# Substitutions in a nanobody against cytidine deaminase

Target, cytidine deaminase from a Nitrospirota bacterium: MSELLVLIKAAQEALGFSQPRYSNFSVGVAVQTESGRVYKGSNFENPSLMMSLCAEKVAILKALSEVKEDIKKILILSQEDEYCYPCGSCRQFIYEFCPQAEIYLYSSKGIKKYTIEELLPHAFKR

Starting nanobody, numbered sequentially like the target: DVQLQASGGGSVQAGGSLRLSCVASQNVFGYHFNGWYRQVPGSQRERVALIRFTGLSYAGSVEGRFTISRDNAKNSIYLQMNNLKPEDSAVYYCRAVVVEEYWGQGTQVTVSS

Predicted structure:
């Protein structure tokens, strides 16, 4: 409960650093490692090559570039009142690097919780 | 445990004003989504005014007449309602979303023509 409050606040702070120059759609993400460390990311848009960076990738890469710990929680919010689901590229990224993470979406309607298998079911081998 | 206490409702003639207050037992209004909703019997609760970390939001039917505000020192939000109309009659609820959703008990507003 208190861990989710810390993540919400961190993601909200990250939202303020977003550079959504072309879409005008700001996203903030916070990730938490096994030891409780929190890393923040926001989206950054590139005009020339469409090589924009998703907030999820920024937060995850910052954590994985600093510590050798699993990421346990990922919290995503946006400037809108609706839930901001990770895009397909970010779902595949989470699948590769954070497959055990709990994924939280936050909006004016509260918290939704997912696993990456729920968000990317075609990766399920049956 | 978080408690929200709504007050300030009452009866007023059309064109009048009321100010609603919502006091929280903890500091919950400084964080995330909070605001006011209203409900007439037989309908779903509808959004009236929200305070978000990105700004204020109003339902079209109340824009220009209602003003939401916050006083973090008093753990309170307010709804100033001017130029009231009979269609504004409803039970008004305050709401806060932190991790979980919290609602006040409601305060009745009755506007007579």
């Amino acid at each position: 409960m208190s861990e989710l409050l810390v993540l919400i606040k961190a993601a909200q702070e990250a939202l303020g650093f977003s550079q959504p120059r072309y879409s005008n759609f700001s996203v903030g993400v916070a990730v938490q490692t096994e030891s409780g460390r929190v890393y923040k990311g926001s989206n950054f848009e590139n005009p020339s090559l469409m090589m924009s960076l998703c907030a999820e990738k920024v937060a995850i890469l910052k954590a994985l570039s600093e510590v050798k710990e699993d990421i346990k929680k990922i919290l995503i919010l946006s400037q809108e009142d609706e839930y901001c689901y990770p895009c397909g590229s970010c779902r595949q990224f989470i699948y590769e690097f954070c497959p055990q993470a709990e994924i939280y979406l936050y909006s004016s309607k509260g918290i939704k919780k997912y696993t990456i298998e729920e968000l990317l079911p075609h990766a399920f081998k049956r | 445990d978080v408690q929200l206490q709504a007050s300030g409702g009452g009866s007023v003639q059309a064109g009048g004003s009321l100010r609603l207050s919502c006091v929280a037992s903890q500091n919950v209004f400084g964080y995330h989504f909070n605001g006011w909703y209203r409900q007439v019997p037989g309908s779903q609760r509808e959004r009236v005014a929200l305070i978000r970390f990105t700004g204020l939001s109003y339902a079209g039917s109340v824009e220009g007449r209602f003003t939401i505000s916050r006083d973090n020192a008093k753990n309170s939000i307010y709804l100033q309602m001017n130029n009231l109309k009979p269609e504004d009659s409803a039970v008004y609820y305050c709401r806060a979303v932190v991790v979980e959703e919290y609602w006040g008990q409601g305060t009745q507003v009755t506007v007579s023509s």

All structures and binding effects described here are computed predictions, not experimental measurements.

Candidate 1. What does His32Asn/Phe33Met do in the binder's CDR1? Prediction: the candidate scores below the starting sequence, which remains the working design. The substitutions replace neighbouring rings with a small amide and a flexible, nonpolar chain. Neither design can be placed reliably on the target, so contacts cannot explain the difference.

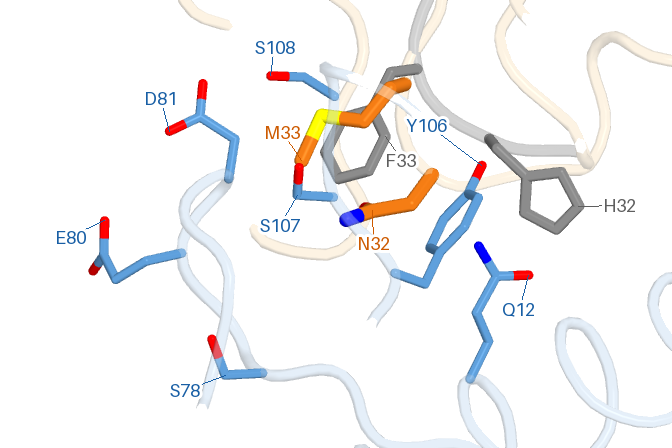
His32Asn/Phe33Met near target Gln12, Asp81 and Tyr106, with old side chains gray, new ones orange and target residues blue. Each close-up shows one of several predicted models, with close polar atoms joined by dashes; the text follows the consensus of the predictions, so the two can differ.

Candidate 2. How does Arg52Ser/Val98Phe compare with the start? Prediction: it is expected to be a weaker binder. CDR2 gives up a positive charge while CDR3 gains an aromatic ring. The binding position is still uncertain, and the effects of the two substitutions cannot be separated.

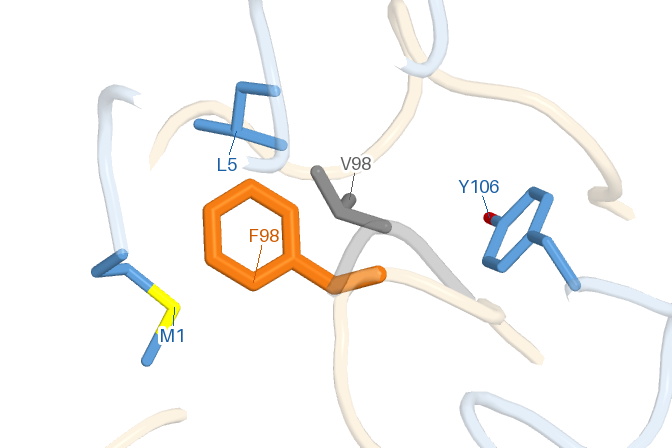
Val98Phe near target Met1, Leu5 and Tyr106.

Candidate 3. What follows from Phe33Tyr/Val97Leu, in CDR1 and CDR3? Prediction: the effect is positive, and this becomes the working design. A defined binding position now emerges. Binder Tyr33 lies against target Tyr106, Ser107 and Ser108, where a strand runs into a loop. Binder Leu97 makes a backbone hydrogen bond to target Tyr106 and rests against Tyr106, Ser108 and Gly110. An added hydroxyl and a longer aliphatic chain plausibly suit this partly polar surface, though this candidate cannot divide the credit.

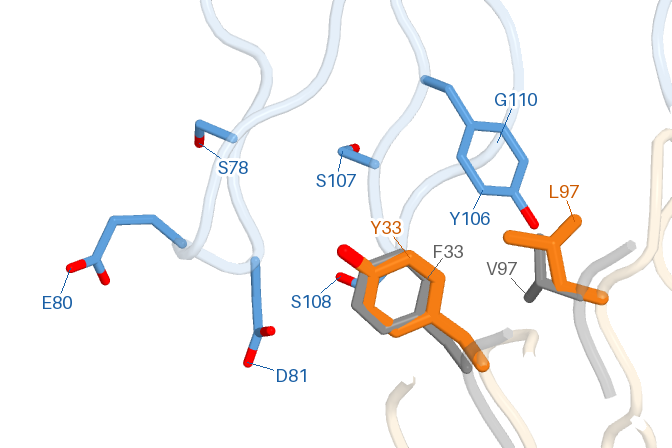
Phe33Tyr/Val97Leu beside target Tyr106, Ser107, Ser108 and Gly110.

Candidate 4. What happens with Val99Trp in CDR3? Prediction: it scores far below the working design. Binder Val99 sits against target Met1, Leu4 and Leu5, a hydrophobic patch at the start of the chain. With tryptophan, the model no longer settles on a binding position. The indole is probably too bulky for a site that accommodates valine.

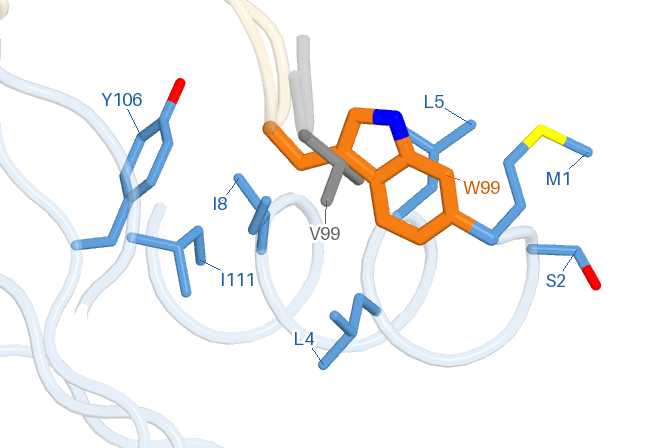
Val99Trp beside target Met1, Leu4 and Leu5.

Candidate 5. How does CDR2 respond to Leu50Thr/Thr54Asp? Prediction: affinity falls. In the working design, binder Leu50 only grazes target Asp81 and Ser108, while binder Thr54 rests on target Gln79. The candidate has no dependable placement. A new negative charge near the target's acidic Glu80 and Asp81 could be responsible, but so could the loss of leucine's hydrophobic bulk.

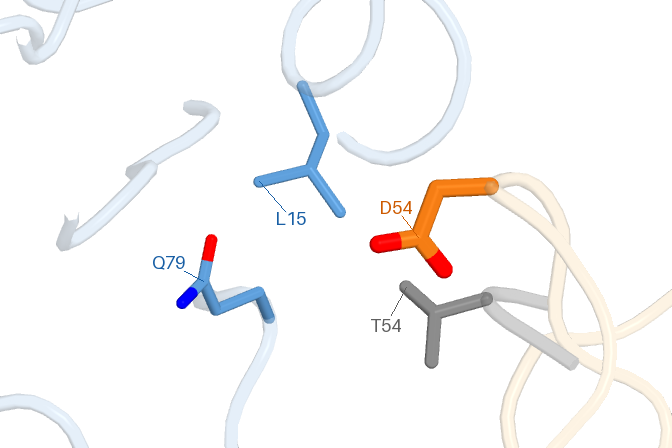
Thr54Asp near target Leu15 and Gln79.

Candidate 6. What is the effect of Arg52Tyr in CDR2? Prediction: the candidate is inferior by the score. Binder Arg52 forms a salt bridge with target Asp81. Tyrosine instead lies against target Glu80 and Asp81 and hydrogen-bonds to the backbone of Gln79. Elsewhere, binder Phe53 gains contact with target Tyr106, while binder Thr54 leaves target Gln79 and binder Val98 leaves target Leu5. The new contacts apparently do not repay the lost charge pairing and packing.

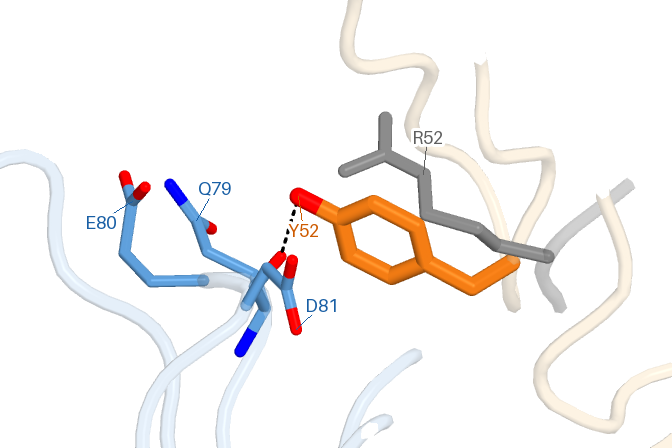
Arg52Tyr beside target Gln79, Glu80 and Asp81.

Candidate 7. What comes of Arg95Glu in CDR3? Prediction: the effect is strongly negative. Binder Arg95 hydrogen-bonds to the backbone of target Ser108, and with glutamate the complex becomes uncertain. Arginine can donate a hydrogen bond to a backbone carbonyl, whereas the shorter, negatively charged glutamate cannot, which may explain the loss.

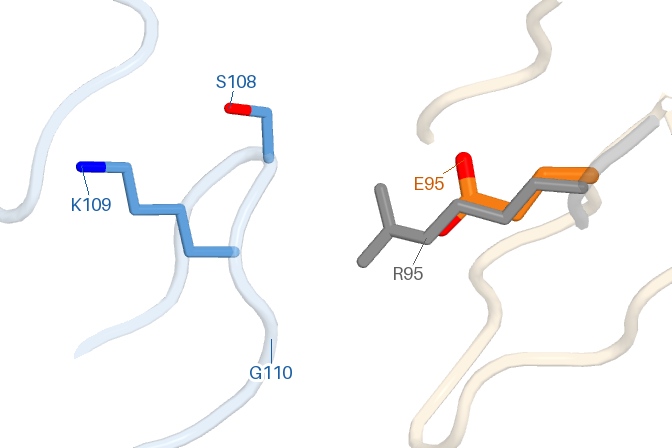
Arg95Glu near target Ser108, Lys109 and Gly110.

Candidate 8. How does Leu97Tyr fare in CDR3? Prediction: it is expected to be a much weaker binder. Binder Leu97 fits against target Tyr106, Ser108 and Gly110, with its backbone bonded to Tyr106. The tyrosine version has no reliable placement. A long, rigid ring may be unable to sit this close to the target's loop without displacing the binder's backbone.

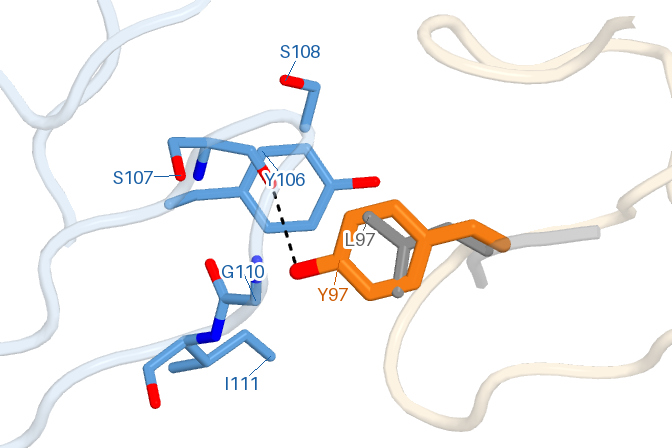
Leu97Tyr beside target Tyr106, Ser108 and Gly110.

Candidate 9. What does Tyr33Ser/Ser57Arg/Arg95Tyr do across the three CDRs? Prediction: affinity falls sharply. The candidate removes the binder ring that covers target Tyr106 to Ser108 and the arginine that bonds to the Ser108 backbone. It also replaces binder Ser57, which just brushes target Asp81. No clear binding position survives. Losing the ring or the arginine could account for this, but no substitution is isolated.

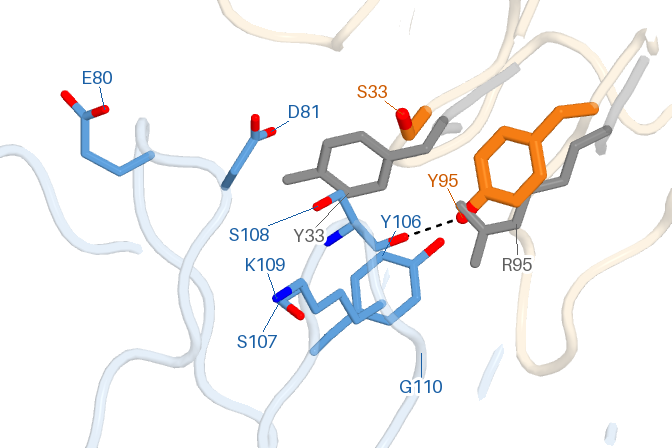
Tyr33Ser and Arg95Tyr near target Asp81 and Tyr106 to Gly110.

Candidate 10. Where does Tyr33Leu/Val99Phe rank? Prediction: it scores far below the working design, and the model cannot dock it with confidence. Leucine lacks the flat ring that binder Tyr33 presents to target Tyr106, Ser107 and Ser108. Phenylalanine adds bulk where binder Val99 meets target Met1, Leu4 and Leu5, echoing Val99Trp. Either could be at fault.

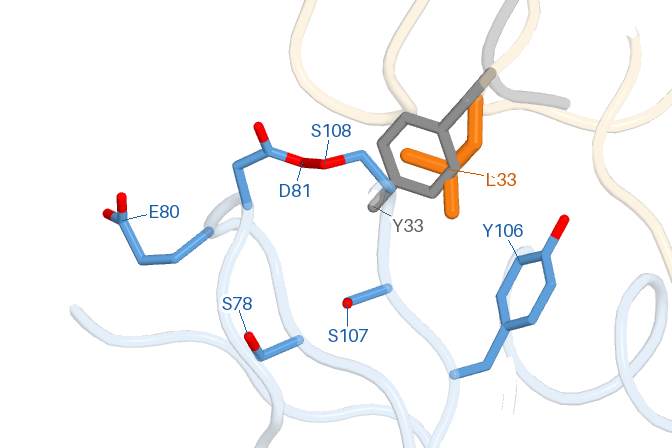
Tyr33Leu beside target Tyr106, Ser107 and Ser108.

Candidate 11. What is the result of His32Ser/Tyr58Asp/Val98Leu? Prediction: the candidate is superior by the score and becomes the working design. In CDR1, His32 rests on target Ile8, whereas Ser32 only skims target Tyr106. In CDR3, Leu98 keeps valine's contact with target Leu5 and reaches Ile8 on the same helix, although the backbone bond to target Tyr106 drops out. Binder Tyr31 now makes such a bond. Binder Leu97 shifts from target Tyr106 to Lys109, and the contacts of binder Thr54 and Arg95 with target Gln79 and Ser108 lapse. In CDR2, Asp58 replaces a tyrosine with no lasting contact and lies near target Asp81, normally an unfavourable pairing. Better hydrophobic coverage of the helix may contribute, but the mixed changes do not single out a cause.

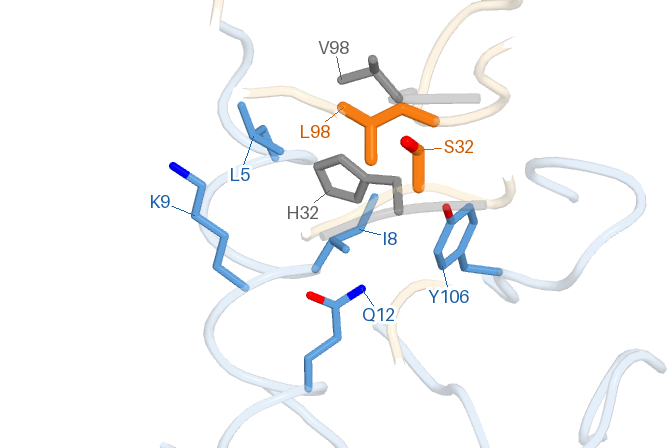
His32Ser and Val98Leu near target Leu5, Ile8, Gln12 and Tyr106.

Candidate 12. What does Arg52Ile do in CDR2? Prediction: affinity falls. Isoleucine touches target Glu80 but cannot reproduce arginine's salt bridge to Asp81. The binder's framework Arg47 takes up a salt bridge with that aspartate, and binder Tyr33 gains contact with target Asp81 and a hydrogen bond to the Tyr106 backbone. Binder Leu97 loses target Lys109. As with Arg52Tyr, a neutral side chain seems a poorer match for this acidic loop.

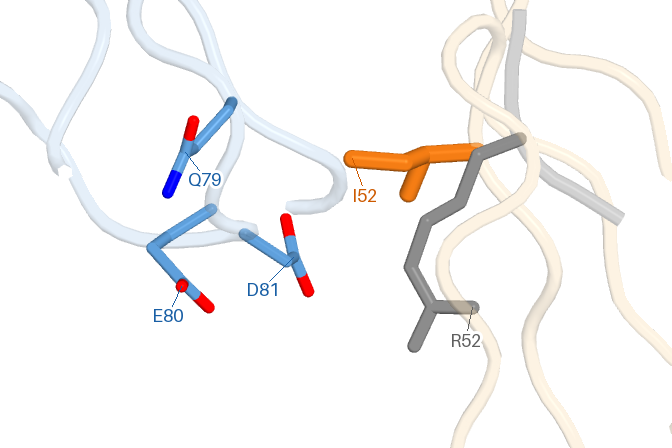
Arg52Ile beside target Gln79, Glu80 and Asp81.

Candidate 13. What happens with Phe53Ser in CDR2? Prediction: the effect is large and negative. Binder Phe53 lies against Gln12 and Leu15 of the target's helix, and the serine version finds no convincing position. Serine is small and polar, so it probably leaves uncovered the nonpolar surface that the ring buries.

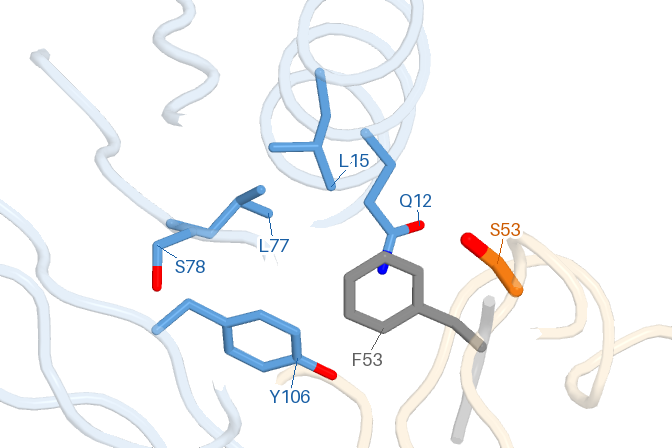
Phe53Ser near target Gln12, Leu15 and Leu77.

Candidate 14. How does Tyr33Phe in CDR1 compare with the working design? Prediction: it is expected to be a much weaker binder. Both rings lie against target Tyr106, Ser107 and Ser108, so the contacts do not explain the gap. This substitution does isolate the hydroxyl, which appears to matter in this background, perhaps by suiting the polar surroundings or steadying the binder's loop.

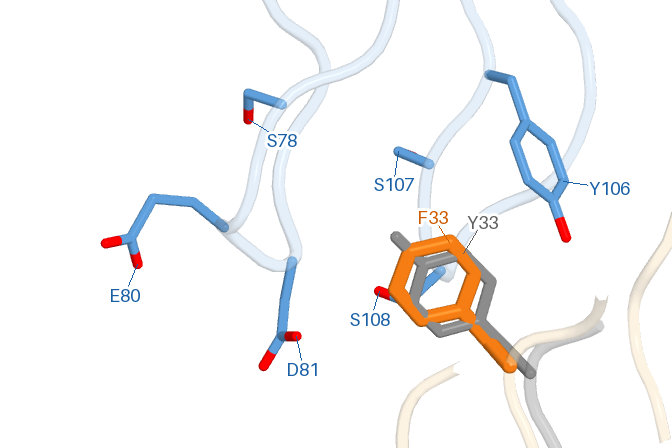
Tyr33Phe beside target Asp81, Tyr106, Ser107 and Ser108.

Candidate 15. What follows from Phe29Ser in CDR1? Prediction: affinity rises, and the candidate becomes the working design. Neither side chain has a persistent contact with the target, but their neighbours change partners. Binder Gly30 gains a backbone hydrogen bond to target Lys9, and binder Ser32 gains hydrogen bonds to target Gln12 and Tyr106. Binder Tyr31 gives up its packing against target Lys9 and its backbone bonds to Gln12 and Tyr106. The benefit seems indirect: removing the ring may let CDR1 settle differently along the helix.

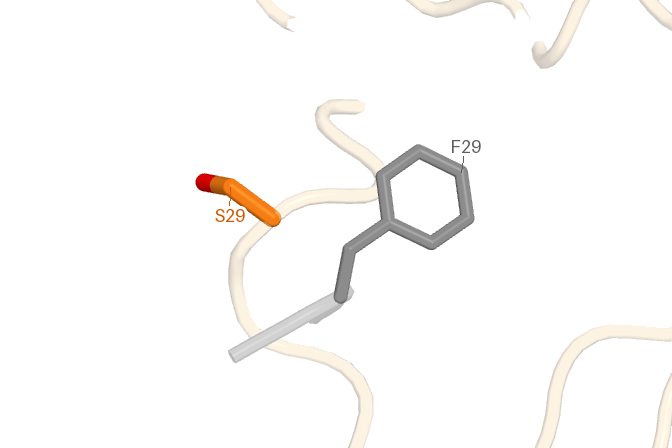
Phe29Ser, with no target residue close enough to be drawn.

Candidate 16. What is the effect of Gly30Glu in CDR1? Prediction: affinity is essentially unchanged, and the working design keeps glycine. Both residues hydrogen-bond to target Lys9 through their backbone. Glutamate could in principle pair with the lysine's charge, but no salt bridge appears, so the side chain seems to add little.

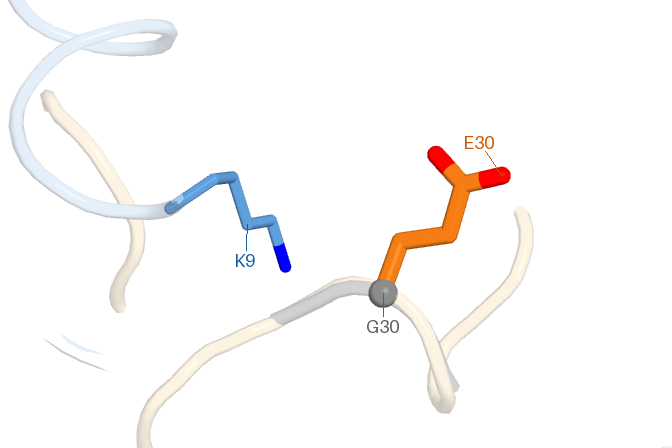
Gly30Glu beside target Lys9.

Candidate 17. How does Ser57Thr fare in CDR2? Prediction: it scores below the working design. Neither residue keeps in contact with the target. However, binder Arg52 trades its salt bridge with target Asp81 for a hydrogen bond to the Gln79 backbone, and binder Leu50 comes against target Asp81 and Ser108. The added methyl group may nudge CDR2, with the lost salt bridge a plausible cost.

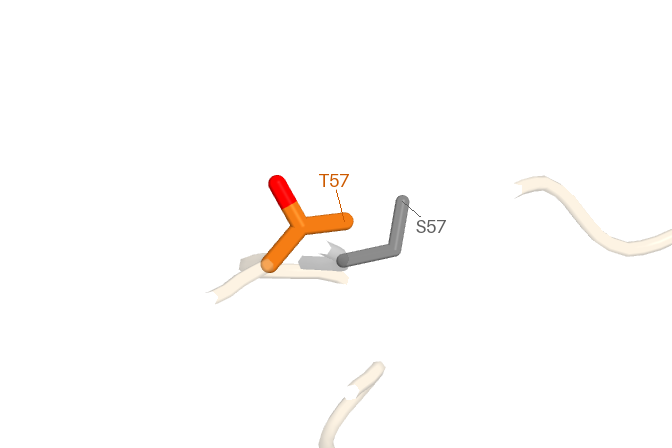
Ser57Thr, with no target residue near enough to be shown.

Candidate 18. What comes of Ser32Arg/Phe53Val/Leu98Pro? Prediction: the candidate is far inferior by the score, with no trustworthy placement. Arginine is much larger than binder Ser32, which bonds to target Gln12 and Tyr106. Valine has less reach than binder Phe53 toward target Gln12 and Leu15. Proline lacks the backbone NH of binder Leu98, which touches target Leu5 and again has a backbone bond to Tyr106 in the working design. Any of these changes could be damaging.

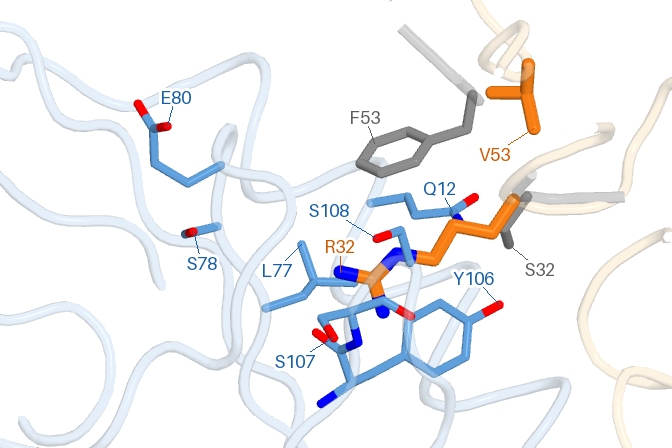
Ser32Arg and Phe53Val, laid onto the working design's pose, near target Gln12, Leu77 and Tyr106.

Candidate 19. What does Leu98Ile do in CDR3? Prediction: it scores about level with the working design, which keeps leucine. Isoleucine preserves both the packing against target Leu5 and the backbone hydrogen bond to target Tyr106. The site appears to accept either branching pattern in a hydrophobic side chain of this size.

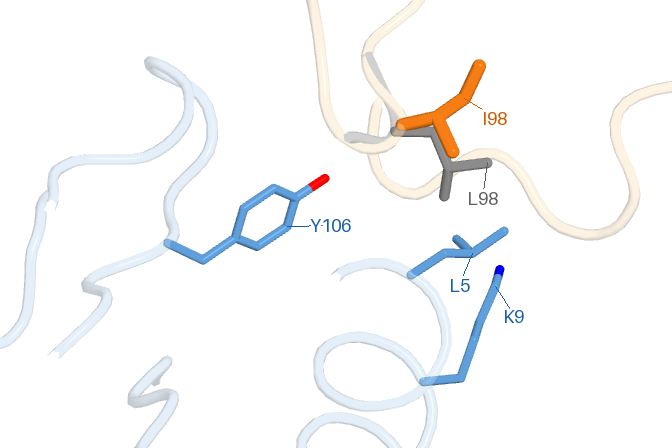
Leu98Ile beside target Leu5, Lys9 and Tyr106.

The best design overall is candidate 15, which carries Phe29Ser/His32Ser/Phe33Tyr/Tyr58Asp/Val97Leu/Val98Leu. It is expected to be a much stronger binder than the start, although its modelled interface is only moderately certain.

Final nanobody: DVQLQASGGGSVQAGGSLRLSCVASQNVSGYSYNGWYRQVPGSQRERVALIRFTGLSDAGSVEGRFTISRDNAKNSIYLQMNNLKPEDSAVYYCRALLVEEYWGQGTQVTVSS

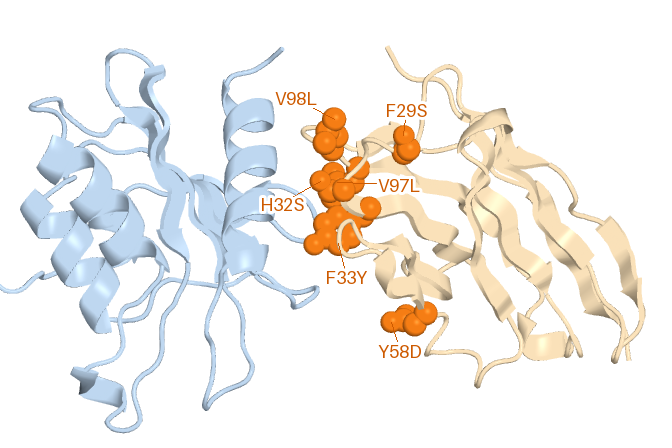
The final complex, with the target pale blue, the binder pale orange and side chains that differ from the start as orange spheres.

The predictions favor a binder that spans the target's N-terminal helix, the Tyr106 to Gly110 stretch and the acidic Asp81 loop. On the helix, they favor compact valine at binder position 99 against target Leu4 and Leu5, leucine or isoleucine at 98 against Leu5, and phenylalanine at 53 against Gln12 and Leu15. Binder Gly30 reaches target Lys9 through its backbone, and small, polar Ser32 links target Gln12 and Tyr106, bonds that appear once binder position 29 is serine.

Around target Tyr106 to Gly110, the predictions favor tyrosine at binder position 33, leucine at 97, a backbone at 98 able to bond to Tyr106, and arginine at 95 for the Ser108 backbone. Target Asp81 is best met by positive charge, supplied by binder Arg52 and framework Arg47.

The binder changes that the predictions disfavor are large aromatics at 97 or 99, loss of the hydroxyl at 33, serine at 53, a neutral residue at 52 and charge reversal at 95. Even threonine at 57, with no steady contact of its own, carries a predicted cost.